Changing an antibody against a dynein light chain, one question at a time

The surface covered here is a mixed patch on a small protein. Part of it is helix, offering greasy side chains, a tyrosine and several charged groups. Beside the helices lie a strand edge, with backbone free to hydrogen-bond, and a loop rich in positive charge. The target is a dynein light chain from Digenea, the parasitic flukes. Its binder is an antibody Fv, a heavy chain paired with a light chain, which reaches the target mainly through its CDR loops. Every structure and every binding effect described here is a model's prediction, not a laboratory finding.

Target sequence: MLSSTEKSKRPTEKRAVIKNADMHSEVQEDAVQIAAYALERFHIEKDIAAHLKKEFDRKHGPTWHCVIGKNFGSYVTHETGNFIYFYLQDRAILLFKSG
Starting antibody, heavy and light chains: VH: QVQLQESGPGLVKPSETLSLTCTVSGGSINSIKYYWGWIRQPPGKGLEWIGSIYLTGRTDYNPSLKSRVTISVDTSKNQFSLKMNSMTAADTAVYYCARERLLWILGEEVTPTFNIDYWGQGTLVTVSS VL: QSALTQPPSVSGAPGQRVAISCTGSSALTENGFIVHWYQQLPRTAPKLLIYGNDRRPSGVPDRFSGSQSGTSASLVITGLQPEDEADYFCQSLDLDTDETVFGTGTKVTVL

The two are predicted to dock like this:
Amino acid sequence: MLSSTEKSKRPTEKRAVIKNADMHSEVQEDAVQIAAYALERFHIEKDIAAHLKKEFDRKHGPTWHCVIGKNFGSYVTHETGNFIYFYLQDRAILLFKSG
Amino acid sequence: QVQLQESGPGLVKPSETLSLTCTVSGGSINSIKYYWGWIRQPPGKGLEWIGSIYLTGRTDYNPSLKSRVTISVDTSKNQFSLKMNSMTAADTAVYYCARERLLWILGEEVTPTFNIDYWGQGTLVTVSS
Amino acid sequence: QSALTQPPSVSGAPGQRVAISCTGSSALTENGFIVHWYQQLPRTAPKLLIYGNDRRPSGVPDRFSGSQSGTSASLVITGLQPEDEADYFCQSLDLDTDETVFGTGTKVTVL
């Protein structure tokens, strides 16, 4: 029971991997942390993305955009210093400011 | 300012169940950011994590205690609780409730961790005939 | 036999520097090792002192600092003061088992 590899209840089971970032390190940590909370609290990818975007608008000013999924391509223009693309668990997460 | 306060009996007989409650003030227990935990400190020994609970009801327990521990949350009272069955003299300790925070630390890798940013004052529980 | 080991005690005179080691087992440290430190003054609850290896919460004096390398972490107190006489605990997370693990504790004595 305790040796099961299926430990989806605690968010520490998989590491985050930052694939590309133009963002201060403390803000990168904030992105990963808010995403981790959202993945634990919400179940639908749209709701997870909405939470992350809204928290970033509140904390870091508008206008943020968030895309979350398992496999997607992207090409976007972002404000300097306000872009991160990372994996958390089995999801790719794109978060950037443009507006 | 967040404050945590343990309440419950200070004396428990061997084989009986310990029941402790932690009351949270100055903040909501129903927070996406925090886990709520119990830690104990036996006399002459260090700190031992007992377990933690999240707002969804998810619990994580110390494997050495898991068979006799239940942690629960009551959001309407802004409280969380510890029950520990089959108490023995070895369970005599100061029991702390705690607010835990999940952190992701950027370094060579992005590493998750938990710290405890607020502790209750602690309550001594003595197991004695 | 603890997964996180600290010296039982260290001591120093006022104004001096003391260092407290916190050494993790290879099993605890091999997948990532992040250490937090707590100060426990006599007859009080522990208080977060350092987190994320080297970060200070608001209100903690800059004479407290932390570092981590390999399987070991260190808490350093410079300009040692009488009120620093306390027990100090390191803490980490076992990433394989999700257990919160505390170090064995170190008593700091100010001479």
């Amino acid at each position: 029971m305790l040796s099961s590899t299926e430990k989806s209840k605690r968010p520490t089971e998989k590491r985050a991997v930052i694939k590309n970032a133009d963002m201060h390190s403390e803000v990168q940590e904030d992105a990963v942390q808010i995403a981790a909370y959202a993945l634990e609290r919400f179940h639908i990818e749209k709701d997870i993305a909405a939470h992350l975007k809204k928290e970033f608008d509140r904390k870091h000013g508008p206008t943020w955009h968030c895309v979350i999924g398992k496999n997607f391509g992207s090409y976007v223009t972002h404000e300097t210093g306000n872009f991160i693309y990372f994996y958390l668990q089995d999801r790719a997460i794109l978060l950037f400011k443009s507006g | 300012q967040v404050q945590l306060q343990e309440s419950g009996p200070g004396l428990v007989k061997p084989s009986e169940t310990l029941s402790l409650t932690c009351t949270v003030s100055g903040g909501s227990i129903n927070s996406i950011k925090y886990y709520w935990g119990w830690i104990r400190q036996p006399p002459g020994k260090g700190l031992e994590w007992i377990g933690s609970i999240y707002l969804t009801g998810r619990t994580d327990y110390n494997p050495s205690l898991k068979s006799r521990v239940t942690i629960s949350v009551d959001t309407s009272k802004n409280q969380f609780s510890l029950k520990m069955n089959s108490m023995t003299a070895a369970d005599t300790a100061v029991y702390y409730c705690a607010r835990e925070r999940l952190l992701w630390i950027l370094g060579e890798e992005v590493t998750p961790t938990f710290n405890i940013d607020y502790w209750g004052q602690g309550t001594l529980v003595t197991v004695s005939s | 036999q603890s997964a996180l080991t600290q010296p039982p005690s260290v001591s120093g005179a006022p104004g001096q520097r003391v260092a407290i080691s916190c050494t993790g087992s290879s099993a605890l440290t091999e997948n990532g090792f992040i250490v937090h430190w707590y100060q426990q003054l006599p007859r009080t609850a522990p208080k977060l002192l350092i987190y994320g290896n080297d970060r200070r919460p608001s209100g903690v004096p800059d004479r407290f600092s932390g570092s981590q390398s390999g399987t070991s972490a260190s808490l350093v107190i410079t300009g040692l003061q009488p009120e620093d006489e306390a027990d100090y605990f390191c803490q980490s997370l076992d990433l394989d088992t999700d257990e919160t693990v505390f170090g064995t504790g170190t008593k700091v004595t100010v001479l």

Residues are counted straight along each chain, not by an antibody numbering scheme. The parent sequence is always the best design so far, and each mutant is compared with it.

What happens when heavy Arg58, in CDR-H2, becomes glutamine: Arg58Gln? The mutant is level with the parent sequence by the score, so the parent stays. Arg58 forms a salt bridge with the target's Glu40, but it also sits near the like-charged Arg10 of the target. Its side chain hydrogen-bonds to the backbone of the target's Lys9, and Gln58 keeps that bond while giving up the contacts with Arg10 and Glu40. Perhaps losing an attraction and a repulsion together roughly cancels out.

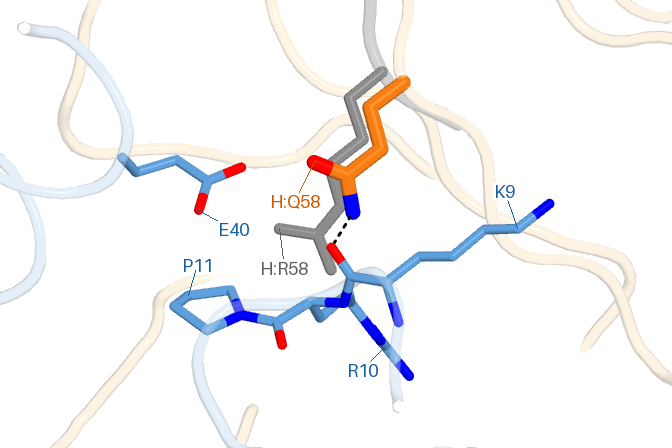
Heavy Arg58Gln, with the old side chain in gray, the new one in orange and target residues Lys9, Arg10, Pro11 and Glu40 in blue. The close-ups each come from a single predicted structure, whose polar contacts are dashed; the text goes by what most predictions agree on, which may be fewer bonds.

What if heavy Leu106, in CDR-H3, is reshaped by the change Leu106Ile? By the score there is nothing to choose between this mutant and its parent, which is kept. Leu106 rests on the target's Ser25 and Glu29, and its backbone hydrogen-bonds to Glu29. Ile106 keeps the backbone bond and the contact with Glu29, but trades Ser25 for Ile18 and Gln28. The two side chains are equally large and greasy, which may be why the swap costs little.

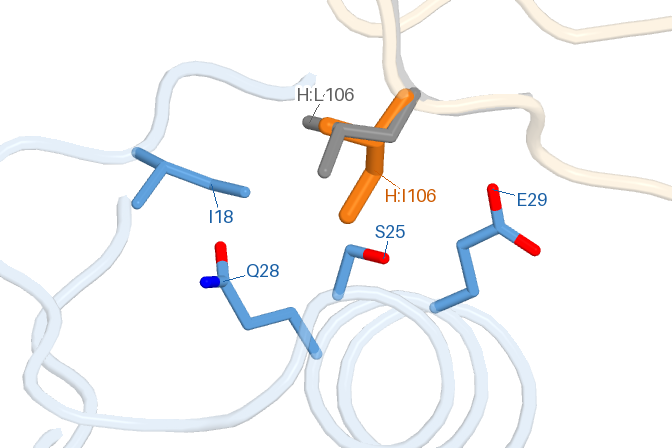
Heavy Leu106Ile beside target residues Ile18, Ser25, Gln28 and Glu29.

Further along CDR-H3, how does the heavy chain respond to Asn115Pro? This mutant is superior by the score and becomes the parent sequence. Neither Asn115 nor Pro115 has a steady contact with the target, so the effect must be indirect. The whole predicted pose shifts: heavy Ile32 reaches the target's Ile34, and heavy Leu55 and Thr56 settle on its Tyr37. In exchange, heavy Lys33 leaves Tyr37 and heavy Asp60 loses its salt bridge with the target's Arg10. Proline stiffens a backbone, and that may favor a helpful loop shape, though the contacts cannot prove it.

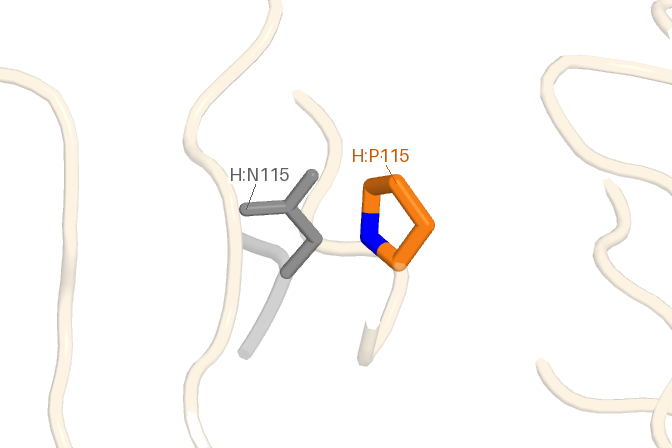
Heavy Asn115Pro, at a position with no target residue close enough to be drawn.

Can two heavy-chain loops be altered at once, with Thr56Ser in CDR-H2 and Leu106Pro in CDR-H3? The pair is far inferior by the score, and the parent sequence remains. Thr56 had touched the target's Tyr37 and Glu40 and hydrogen-bonded to Glu40; Ser56 keeps only the hydrogen bond. Pro106 loses the hold that Leu106 had on Ser25 and Glu29. Heavy Arg58 does gain a salt bridge with Glu40, evidently not enough to compensate. Since the changes came together, the loss cannot be assigned to either one.

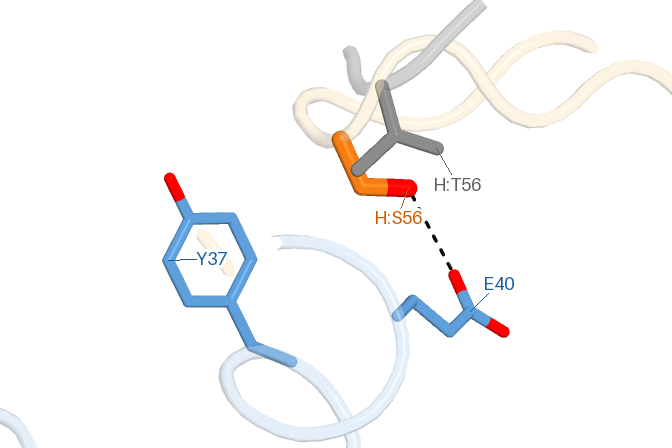
Heavy Thr56Ser beside target residues Tyr37 and Glu40.

Would a large aromatic ring suit the same CDR-H2 position, as in heavy Thr56Tyr? This mutant is inferior by the score, and the parent is retained. The pose moves, and Tyr56 ends up with no steady contact, losing both the packing on Tyr37 and Glu40 and the hydrogen bond to Glu40. Heavy Ile32 and Leu55 also lose their places on the target's Ile34 and Tyr37. The likeliest reading is that the ring is too bulky for the space threonine fills.

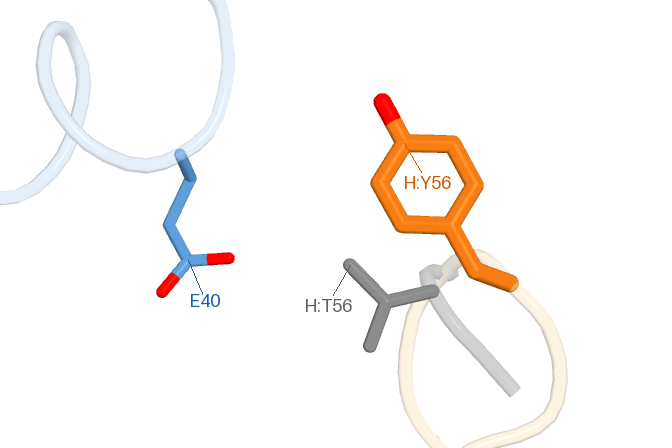
Heavy Thr56Tyr near target residue Glu40, with the old binder laid onto the new pose.

Turning to the light chain, what does Leu95His do in CDR-L3? By the score, the histidine mutant is inferior, so leucine stays. The backbone of Leu95 hydrogen-bonds to the target's Lys14. That bond disappears in the mutant, while His95 packs against the target's Arg15 and hydrogen-bonds to it. The new contacts apparently do not repay the lost one.

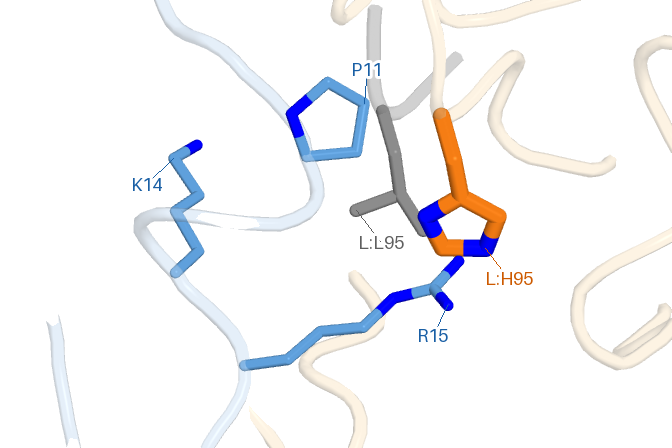
Light Leu95His beside target residues Pro11, Lys14 and Arg15.

What comes of trimming heavy Leu55 in CDR-H2 while enlarging light Thr100 in CDR-L3, that is, Leu55Val with Thr100Leu? Together they are superior by the score, and both changes pass into the parent sequence. Val55 still packs on the target's Tyr37, as Leu55 did. Residue 100 touches nothing on the target before or after, though light Leu95 now leans on Arg15. These contacts do not explain the gain, and it cannot be divided between the two changes.

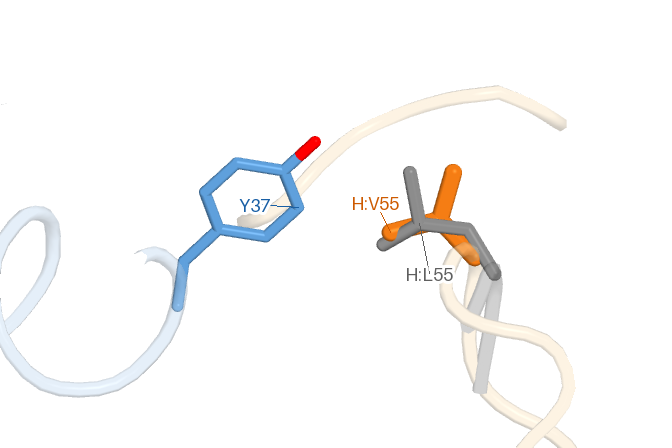
Heavy Leu55Val beside target residue Tyr37.

How does heavy Phe114Leu, near the end of CDR-H3, compare? The leucine mutant is superior by the score and is carried forward. In the parent, Phe114 has no steady contact with the target, and neither does Leu114. The one recorded difference is elsewhere: heavy Arg58 now forms a salt bridge with the target's Glu40. A smaller side chain may let the loops settle differently, but that is a guess.

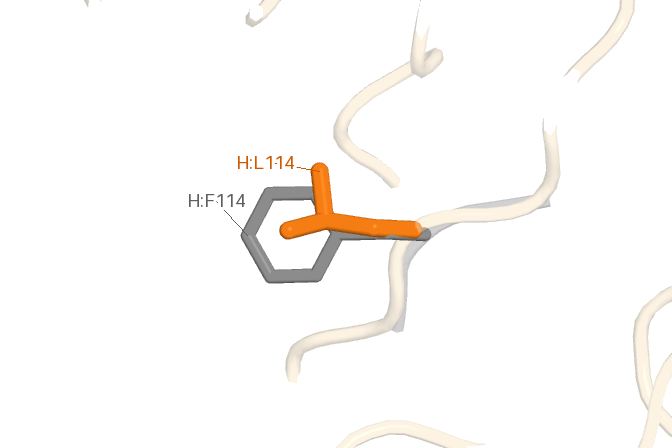
Heavy Phe114Leu, at a position with no target residue close enough to be drawn.

Does the negative charge on light Asp96, in CDR-L3, matter if Asp96Leu removes it? The score puts this mutant level with its parent, which does not change. Asp96 comes only marginally near the target's Lys14, and Leu96 does the same. An acid might be expected to attract a lysine, but at so slight a contact there is probably little to lose.

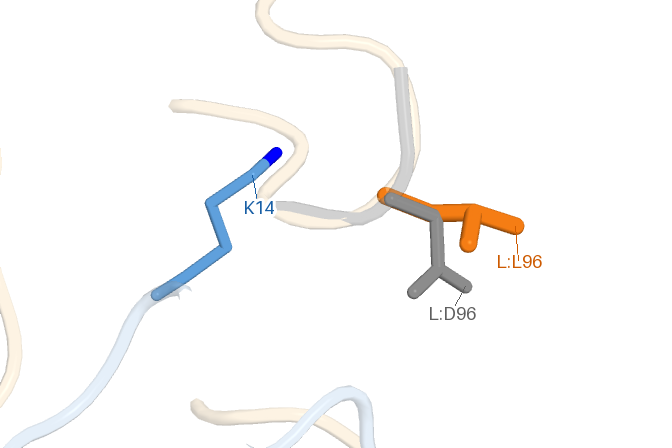
Light Asp96Leu beside target residue Lys14.

What if the heavy chain's Trp104, in CDR-H3, gives way to a smaller aromatic residue through Trp104Tyr? The mutant is inferior by the score, and tryptophan stays. Both residues pack on the same helix residues of the target, Val32, Gln33 and Ala36. Tyrosine is smaller and more polar, so it may fill this greasy site less well. Heavy Arg58 also loses its contact and salt bridge with Glu40.

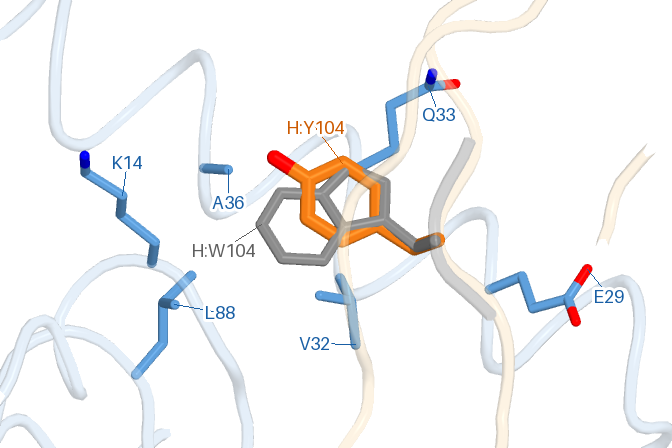
Heavy Trp104Tyr beside target residues Lys14, Glu29, Val32, Gln33, Ala36 and Leu88.

Back in CDR-H2, can heavy Thr56 do without its hydroxyl, as in Thr56Val? By the score this mutant matches the parent sequence, which is kept. Val56 gives up the hydrogen bond to the target's Glu40 but still packs on both Tyr37 and Glu40. Valine has nearly the same size and shape as threonine, so the preserved packing may offset the missing bond.

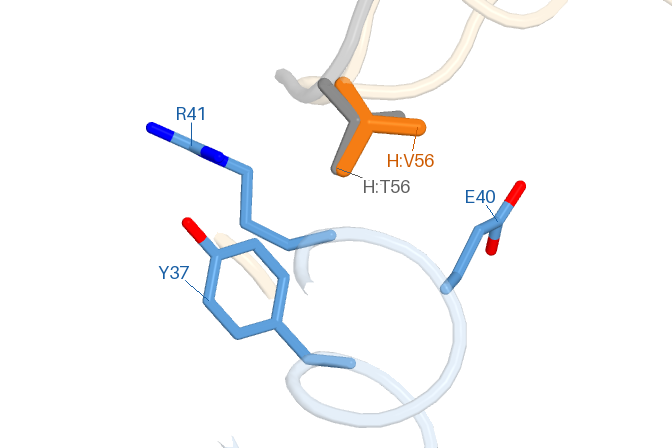
Heavy Thr56Val beside target residues Tyr37, Glu40 and Arg41.

Could a long, charged side chain serve at heavy position 110 in CDR-H3, with Val110Arg? The arginine mutant is level by the score, and valine remains. Val110 pairs backbone to backbone with the target's Ala16 and packs on Ala16 and Ile18. Arg110 keeps all of that, adds contact with Glu29, and hydrogen-bonds to Ser25. Meanwhile heavy Leu106 is displaced from Ser25 and Glu29, so gains and losses may balance.

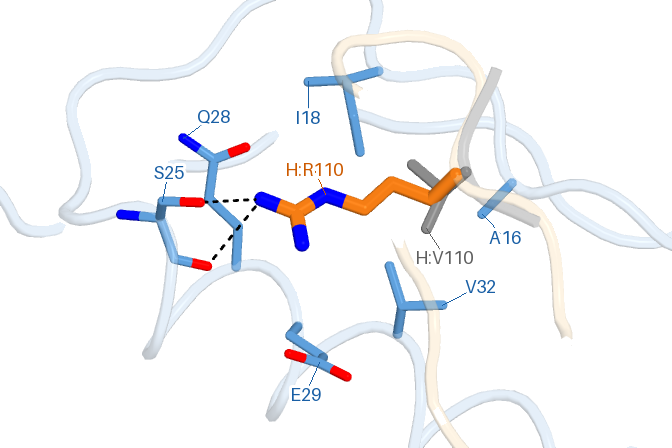
Heavy Val110Arg beside target residues Ala16, Ile18, Ser25, Gln28, Glu29 and Val32.

What does heavy Thr56Ser do when it is the only change? Alone, it is inferior by the score, and threonine is retained. Ser56 keeps its hydrogen bond and its packing on Glu40 but loses the target's Tyr37. Heavy Arg58 lets go of Glu40 as well. Serine lacks threonine's methyl group, which may be what holds Tyr37; valine, which has methyl groups but no hydroxyl, kept that contact.

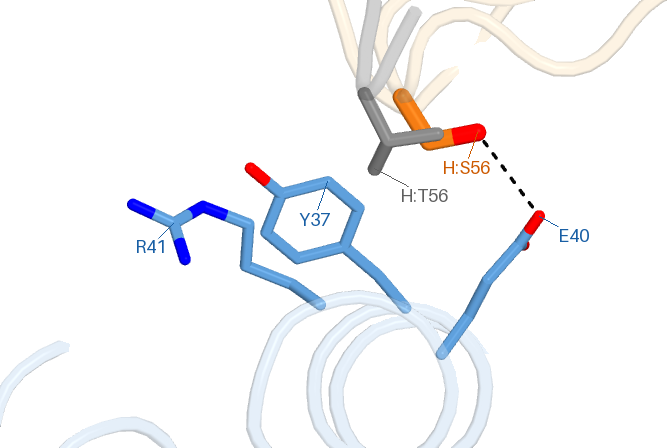
Heavy Thr56Ser beside target residues Tyr37, Glu40 and Arg41.

Is a shorter greasy side chain enough at heavy position 106, as in Leu106Val? This mutant is inferior by the score, and the parent sequence stands. Leu106 packs on the target's Ser25 and Glu29, whereas Val106 makes only a marginal contact with Glu29. Valine is a carbon shorter and probably leaves the spot underfilled.

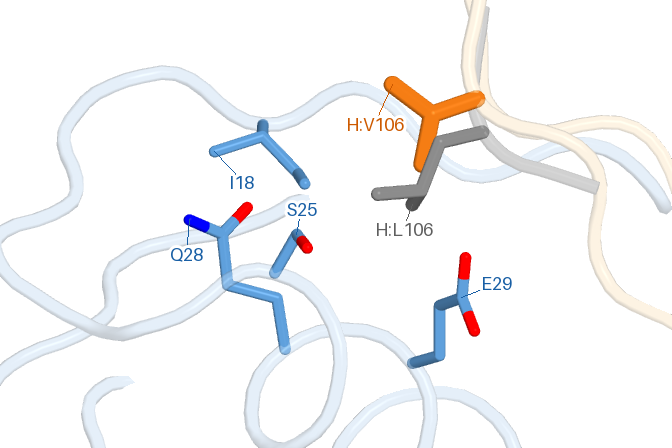
Heavy Leu106Val beside target residues Ile18, Ser25, Gln28 and Glu29.

And if two neighbors in CDR-H3 change together, heavy Leu106Glu with Val110Ala? The double mutant is inferior by the score, and neither change is kept. Glu106 leaves Ser25 and Glu29 and only grazes Ile18. Ala110 keeps the backbone pairing with Ala16 but loses the side-chain packing on Ala16 and Ile18. Heavy Trp104 picks up contacts with Arg15 and Glu29, without making up the difference. An acid near the target's Glu29 looks unpromising, yet the two changes cannot be judged separately.

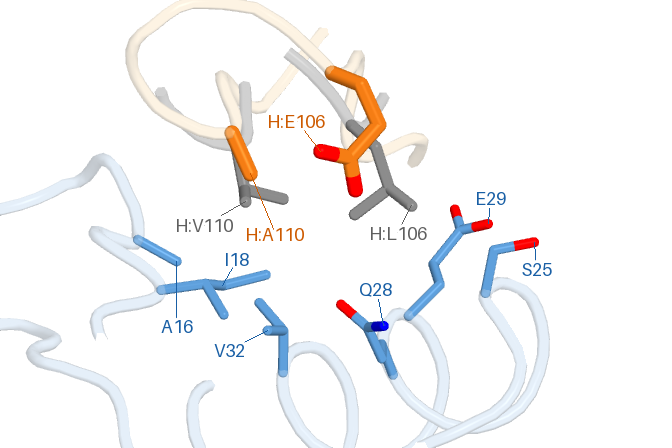
Heavy Val110Ala and Leu106Glu beside target residues Ala16, Ile18, Ser25, Gln28, Glu29 and Val32.

The best design overall is therefore the parent with heavy Asn115Pro, Leu55Val and Phe114Leu, and light Thr100Leu. It is far superior to the starting antibody by the score, and its interface is predicted with confidence.

Final antibody, heavy and light chains: VH: QVQLQESGPGLVKPSETLSLTCTVSGGSINSIKYYWGWIRQPPGKGLEWIGSIYVTGRTDYNPSLKSRVTISVDTSKNQFSLKMNSMTAADTAVYYCARERLLWILGEEVTPTLPIDYWGQGTLVTVSS VL: QSALTQPPSVSGAPGQRVAISCTGSSALTENGFIVHWYQQLPRTAPKLLIYGNDRRPSGVPDRFSGSQSGTSASLVITGLQPEDEADYFCQSLDLDTDELVFGTGTKVTVL

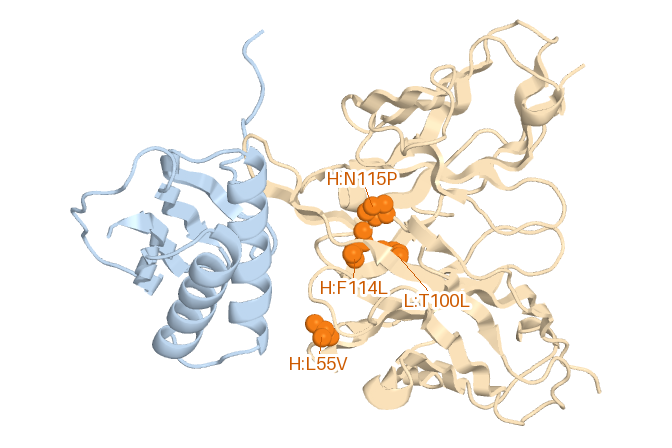
The whole final complex, with the target in pale blue, the binder in pale orange and the side chains that differ from the start as orange spheres.

What does this target want from a binder? On its helices, the predictions favor a large aromatic at heavy 104, where tryptophan outdoes tyrosine over Val32, Gln33 and Ala36. Heavy 106 favors a full-sized greasy side chain: leucine and isoleucine were level in the starting design, while valine fell short later. Heavy 56 favors a compact, branched residue against Tyr37 and Glu40; threonine and valine serve equally, serine is too small and tyrosine appears too big.

Along the strand, heavy 110 pairs with Ala16 through its backbone and accepts valine or arginine. By the positive loop, light Leu95 is preferred to histidine, and heavy Glu109 and light Asp98 form salt bridges with Arg15 and Lys14, though neither acid was varied. Heavy Arg58 can pair with Glu40, but that bridge alone does not secure a good score.

Away from direct contact, proline at heavy 115 and leucine at heavy 114 are favored, probably through loop shape. Valine at heavy 55 and leucine at light 100 are favored only as a pair. The predictions advise against shrinking the greasy residues on the helices or crowding heavy 56, and they leave proline or glutamate at heavy 106 doubtful, since each was tried only alongside another change.